Target, the protein component of ribonuclease P from Gammaproteobacteria: MTNAVSALSLPKCARLLHSSEFNKVFQDTRLRVSKSAFLVLGNRNDLNRSRLGLIIGRKVASSAVKRNSIKRIIRESFRHISLESLDIIVLARPSSINFAKADLRGILDTLFIELKSKSRHL

Starting design, a 90-residue minibinder: EEEEEEELLRILFSMLRTFIDILEFISSEDSGEVKKIRKKFEQAKKKGGDPKELEKIAKEIAELLKYFFEGDEDFAEILYAFLAKLANKQ

Predicted structure:
Amino acid sequence: MTNAVSALSLPKCARLLHSSEFNKVFQDTRLRVSKSAFLVLGNRNDLNRSRLGLIIGRKVASSAVKRNSIKRIIRESFRHISLESLDIIVLARPSSINFAKADLRGILDTLFIELKSKSRHL
Amino acid sequence: EEEEEEELLRILFSMLRTFIDILEFISSEDSGEVKKIRKKFEQAKKKGGDPKELEKIAKEIAELLKYFFEGDEDFAEILYAFLAKLANKQ
Repeated sequence: MTNAVSALSLPKCARLLHSSEFNKVFQDTRLRVSKSAFLVLGNRNDLNRSRLGLIIGRKVASSAVKRNSIKRIIRESFRHISLESLDIIVLARPSSINFAKADLRGILDTLFIELKSKSRHL
Repeated sequence: EEEEEEELLRILFSMLRTFIDILEFISSEDSGEVKKIRKKFEQAKKKGGDPKELEKIAKEIAELLKYFFEGDEDFAEILYAFLAKLANKQ
């Protein structure tokens, strides 16, 4: 296995994939941070890892290519932060398509640092 | 039974609050409809959470979620399913 495989994908165990996993966060949301184009919602889980769910709707970008580009940036930012046992959901608003990729990444890095800080008070 | 109904109501409050937060975020200019729903929710919560009033609020939220997330996530279906569960509690 090469480091390139890790850089290209977020493993399934680090993702929220099913509606029931999203619902657990919605039913008990303890973390709420937003900045510019993104809202992050979250709560502690009972795992030894954090998981990322994404909600990037068609009203954000009609092109699947553009939506996947935003999703990739979010996943890369998530991979580079050390969060402790959090299930989080990231939503984008329509204005996110108006930002350069580097700006989106900077926003997300700042958001995840703030999220980590807030999570210490759970 | 009472304990289970109280837990379902607590969950409903959390879901409604979270969905209102989402709607406020994605509507960017705080649409008048979202502001009115927030006010209704806060008043219902202050009065102890009458299930019929909460059901009306949840239906309004579900319709706005369907509008903003058309064809994407089934947020409205999640909320309607939870309301059905609460209504059938015996």

The site comprised a target helix bearing N23, F26 and Q27, strands presenting the hydrophobic L39, L41, I55 and L91, and the arginines R32, R58 and R93. The binder's first helix ran from target Q27 past R32 to R93, while its third and fourth helices and their connecting loop met target N23, F26, I55 and R58. All structures and binding effects described here, however plausible, were computed rather than measured. Each step was compared with the reference, the leading design at that point, initially the starting design.

The first step combined R17->W and T18->Y, and was thought to leave the binder less able to bind. Both positions lay in the first helix. Binder R17 had rested against the like-charged target R32, and tryptophan removed that pairing but found no lasting partner. Binder T18 had touched target F26 and hydrogen bonded to T29 and R32, whereas tyrosine lay against T29 and L41 without those bonds. Their loss may have mattered, but the substitutions were not separated.

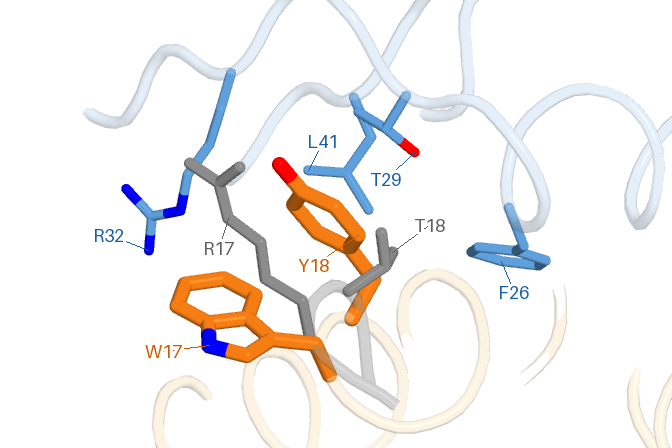
T18->Y and R17->W near target F26, T29, R32 and L41, with old side chains gray, new ones orange and target residues blue. Here and below, any dashes link polar atoms that lie close in one sampled model; the text counts only contacts that most of the models share.

With F25->Y and I26->N, further along the first helix, predicted engagement of the target waned sharply. Tyrosine kept much of the contact binder F25 had made and hydrogen bonded to the backbone of target S36 and F38, but lost the backbone hydrogen bond to R93. Asparagine, like the isoleucine before it, only grazed the region around target P94. Adding polar groups beside a largely hydrophobic surface may have cost more in shed water than the new bonds repaid.

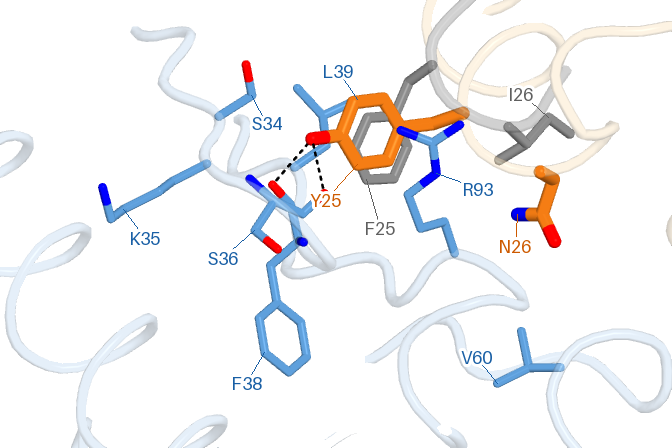
F25->Y and I26->N with target S34, S36, F38, L39, V60 and R93.

The form carrying F69->Y and I78->V was predicted to grip the target more tightly, and became the reference. In the third helix, tyrosine retained the phenylalanine's contact with target I55, added L91 and hydrogen bonded to the backbone of A92. Its hydroxyl could thus supply a polar bond while the ring kept its hydrophobic role. In the fourth helix, the smaller valine touched target S19 and F26 as well as the original partner, N23. Binder E70 also gained a salt bridge and a backbone hydrogen bond to target R58. Neither substitution could be credited alone.

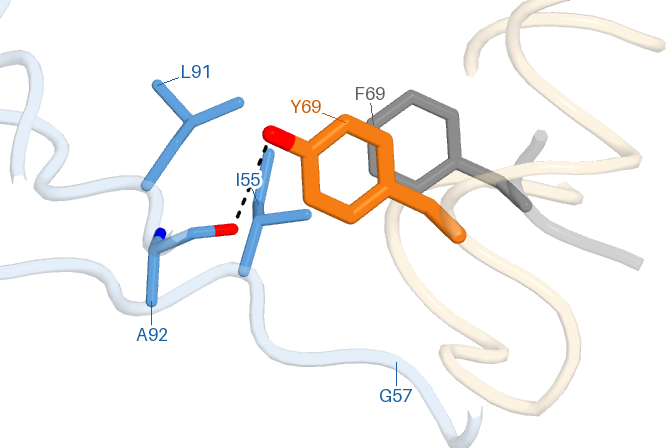
F69->Y with target I55, G57, L91 and A92.

According to the model, S14->N with E70->A likely diminished binding. In the first helix, binder S14 had hydrogen bonded to the backbone of target F26, Q27 and D28, where a short hydroxyl side chain could approach closely. Asparagine kept only the bond to Q27. In the loop, alanine preserved the backbone bond to target R58 but could not form the glutamate's salt bridge. Either loss might explain the result.

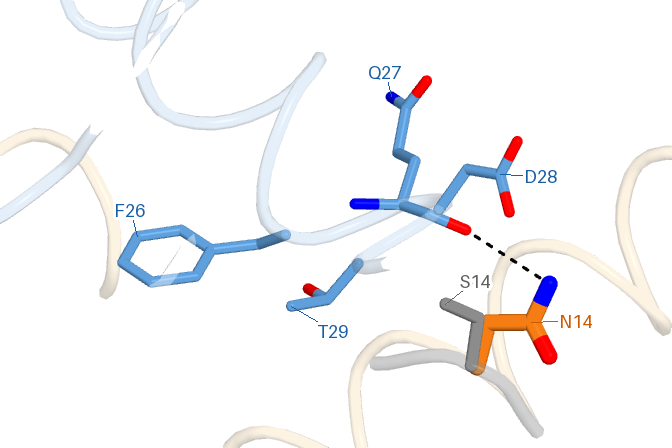
S14->N with target F26, Q27, D28 and T29.

As a variant of the reference, I22->V was predicted to be about equally effective and was not adopted. Binder I22, in the first helix, had lain against target L41 and L91, and the shorter valine reached only L91. It remained branched and hydrophobic, which apparently sufficed.

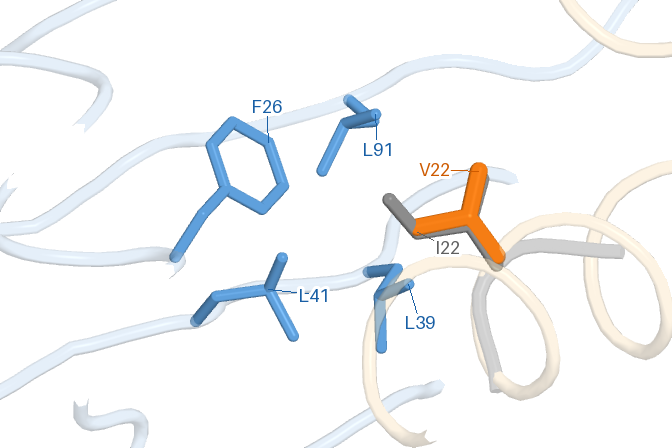
I22->V with target F26, L39, L41 and L91.

The predicted affinity of the I22->N variant sank far below that of the reference. Like valine, asparagine kept target L91 and lost L41, so the contacts hardly distinguished them. Chemistry offered a likelier explanation, since an amide set against leucines gives up water without receiving hydrogen bonds in return.

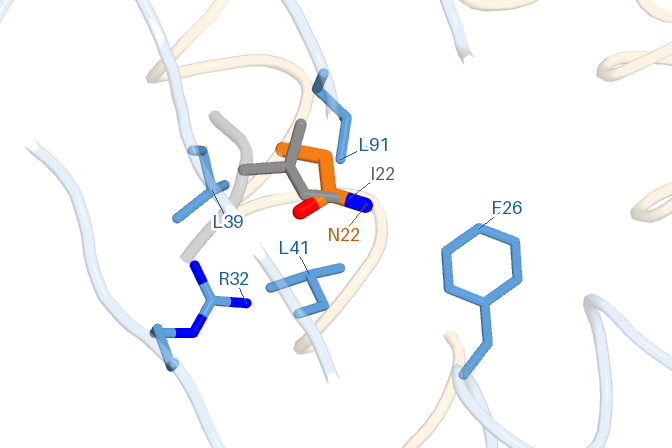
I22->N with target F26, R32, L39, L41 and L91.

Y67->W was thought to leave the binder about as able to bind as before, and the reference stood. Both rings rested against target K59 from the third helix. Enlarging the aromatic surface beside this flexible lysine seemed to offer little.

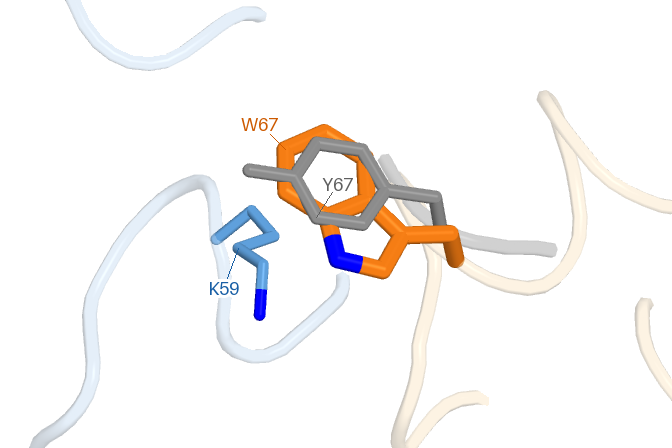
Y67->W beside target K59.

Modelled engagement by the F25->L variant waned. The binder's phenylalanine had spread across target A37, F38, L39, A92 and R93. Leucine retained only the contact with L39 and the backbone hydrogen bond to R93. Hydrophobic character alone therefore seemed insufficient on a patch that suited a broad, flat ring.

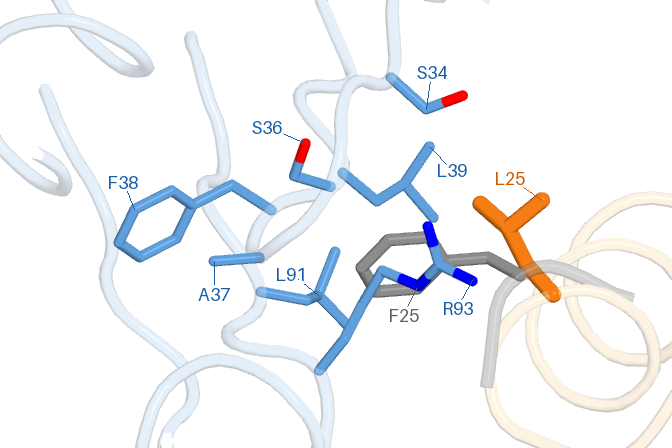
F25->L with target A37, F38, L39, L91 and R93.

The Y67->E form was expected to grip the target about as tightly as the reference, and was not kept. Glutamate made only glancing contact with target K59, forming no salt bridge despite the opposite charge. Binder Y69 lost its bond to target A92, while other binder residues gained hydrophobic contacts. With both tryptophan and glutamate tolerated, position 67 appeared to contribute little.

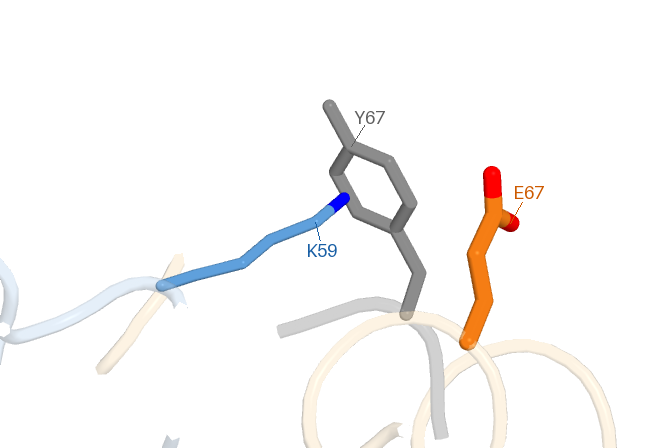
Y67->E beside target K59.

The model indicated that I26->K likely diminished binding. The binder's isoleucine had only brushed target R93, whereas lysine hydrogen bonded to the backbone of A92. However, binder Y69 lost its own bond to A92, and binder E70 its backbone bond to target R58. Those losses had been tolerated in the preceding step, so the cost may instead have come from bringing a positive charge near target R93.

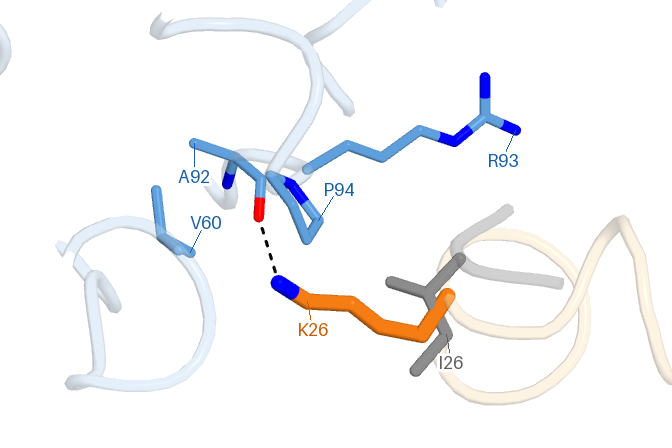
I26->K with target V60, A92, R93 and P94.

Combining I22->V with D72->E gave a much weaker predicted binder. Valine again lost target L41. In the loop, binder D72 had touched target I55 and hydrogen bonded to the backbone of I56, but glutamate lay against I56 and G57 without that bond. Because I22->V alone had been roughly neutral, D72->E was the likelier cause. The charge was unchanged, suggesting that the extra methylene misplaced the carboxylate.

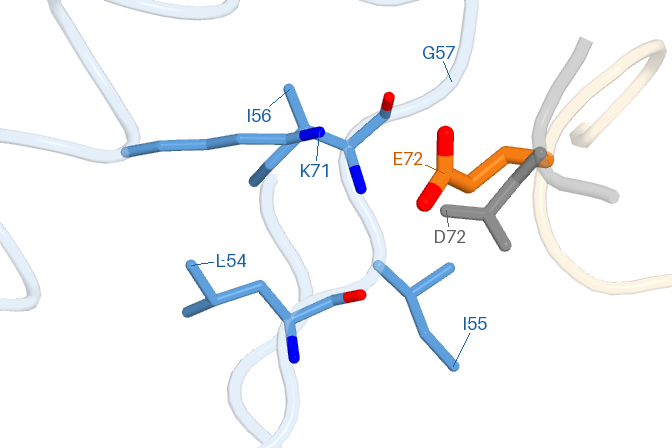
D72->E with target L54, I55, I56 and G57.

With I11->N and T18->Y, computed affinity fell far below that of the reference. In the first helix, asparagine lost the contact binder I11 had made with target Q27. Tyrosine touched only target F26, giving up the threonine's hydrogen bonds to T29 and R32. The binder shifted on the target, and its S14 lost its bonds to the target backbone. Both variants containing T18->Y had now fared poorly, which suggested that a bulky ring did not suit this position, although it was never tested alone.

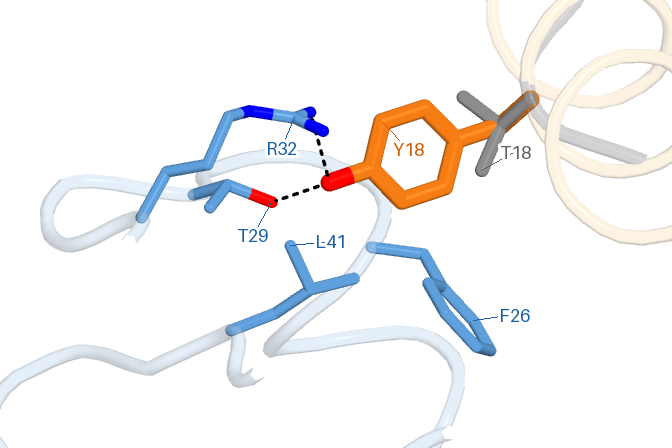
T18->Y with target F26, T29, R32 and L41, the old binder superimposed on the new pose.

M15->F together with Y67->E was thought to leave the binder far less able to bind. In the first helix, phenylalanine touched target F26 and Q27, as methionine had, and glutamate again only skimmed target K59. Elsewhere, binder F25 and Y69 lost their hydrogen bonds to target R93 and A92. Since Y67->E alone had changed little, M15->F was implicated. A rigid ring may have fitted the target helix less well than flexible methionine, though its own contacts did not show this.

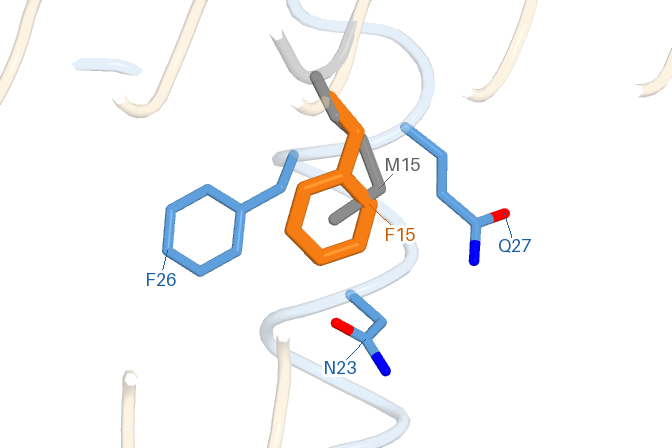
M15->F with target N23, F26 and Q27.

Predicted engagement by the D74->A variant intensified, and it became the reference. In the fourth helix, aspartate and alanine both lay against target F22, and binder F25 added a contact with target L91. Alanine probably spared the cost of holding a carboxylate against a hydrophobic ring, and it also favors helix formation. The character of a contact could evidently matter even when the partner stayed the same.

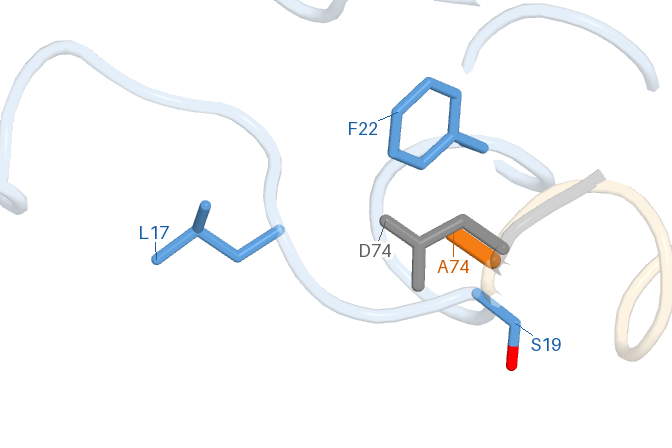
D74->A with target L17, S19 and F22.

The F75->L form was predicted to grip the target much less tightly. From the fourth helix, both side chains touched target F26 and I55, but with leucine, binder S14 lost its bonds to the backbone of target F26 and D28. The aromatic ring may have filled the space between F26 and I55 more completely, helping to seat the binder.

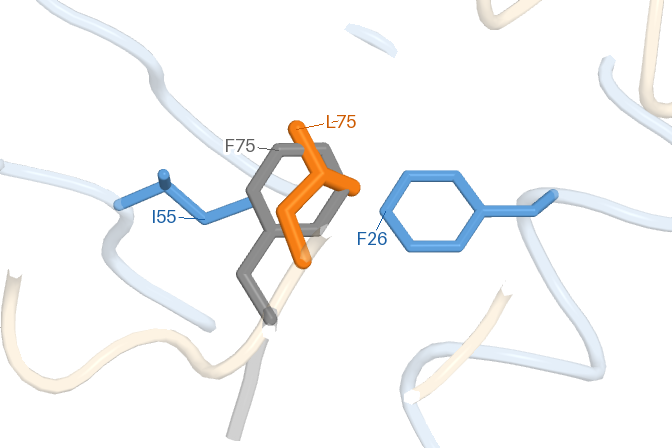
F75->L with target F26 and I55.

According to the model, K40->R likely had little effect on binding, and it was not retained. This second-helix position made no persistent contact with the target as either residue, and its charge was conserved.

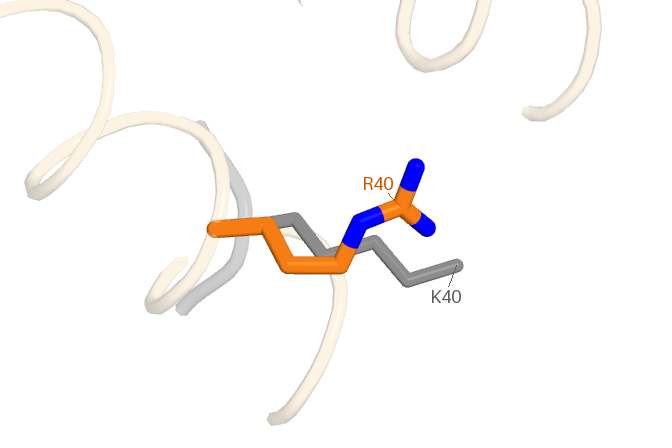
K40->R, with no target residue near enough to be drawn.

S28->P likewise gave a binder predicted to be about as effective as the reference, which stayed in place. Neither residue engaged the target, and the loop after the first helix apparently accommodated proline's restricted backbone.

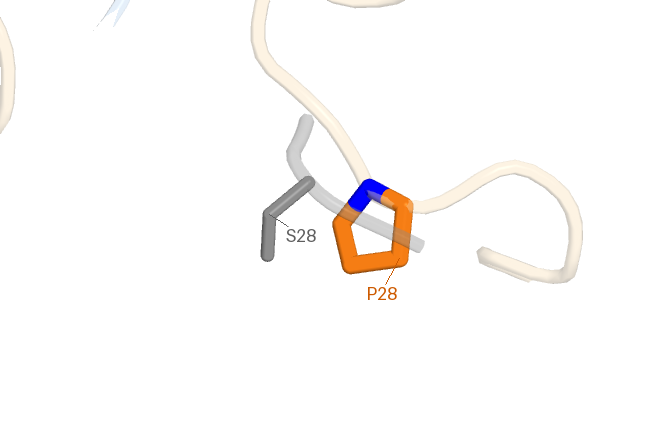
S28->P, with no target residue within drawing range.

The expected affinity of the Y69->W variant dropped far below that of the reference. Tyrosine had touched target I55 and L91 and hydrogen bonded to the backbone of A92, while tryptophan held no lasting contact at all. A position that had accepted phenylalanine and tyrosine was probably the wrong shape for the wider indole.

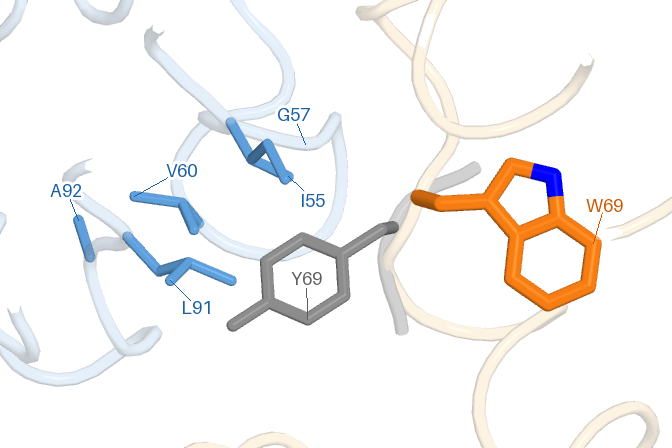
Y69->W with target I55, G57, V60, L91 and A92.

F25->D was thought to leave the binder less able to bind. Aspartate formed a salt bridge with target R93 and still touched L39, but lost the ring's contacts with A37, F38, L91 and A92 and the backbone bond to R93. The charge pair apparently could not replace that broad coverage.

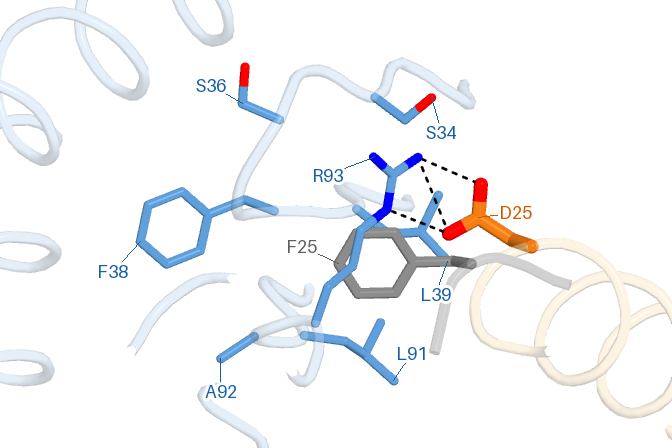
F25->D with target F38, L39, L91, A92 and R93.

The best design overall carried F69->Y, I78->V and D74->A. It was predicted to bind better than the starting design, with a confidently modelled interface.

Final design: EEEEEEELLRILFSMLRTFIDILEFISSEDSGEVKKIRKKFEQAKKKGGDPKELEKIAKEIAELLKYFYEGDEAFAEVLYAFLAKLANKQ

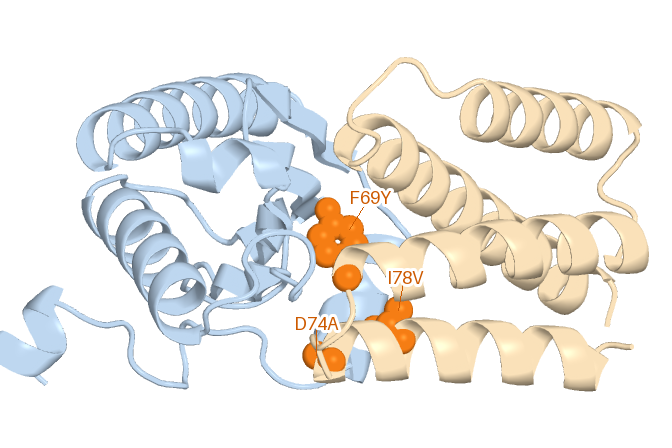
The final complex, with the target pale blue, the binder pale orange and side chains that differ from the start shown as orange spheres.

For this target, the predictions favored hydrophobic side chains of well-matched shape. These were phenylalanine at binder position 25 over target L39 and its neighbors, phenylalanine at 75 against target F26 and I55, and isoleucine or valine at 22 against target L91. Alanine was preferred to aspartate at 74, facing target F22. Tyrosine at 69, bonded to the target backbone, and valine at 78 were favored as a pair. Less directly, the combined substitutions supported keeping short hydrogen-bonding residues at binder positions 14, 18 and 72 and a flexible methionine at 15, while positions 28, 40 and 67 tolerated the changes tried. The choices to avoid were a polar amide at 22, lysine at 26, tryptophan at 69, and loss of the aromatic ring at 25 or 75, even where the replacement brought a new hydrogen bond or salt bridge.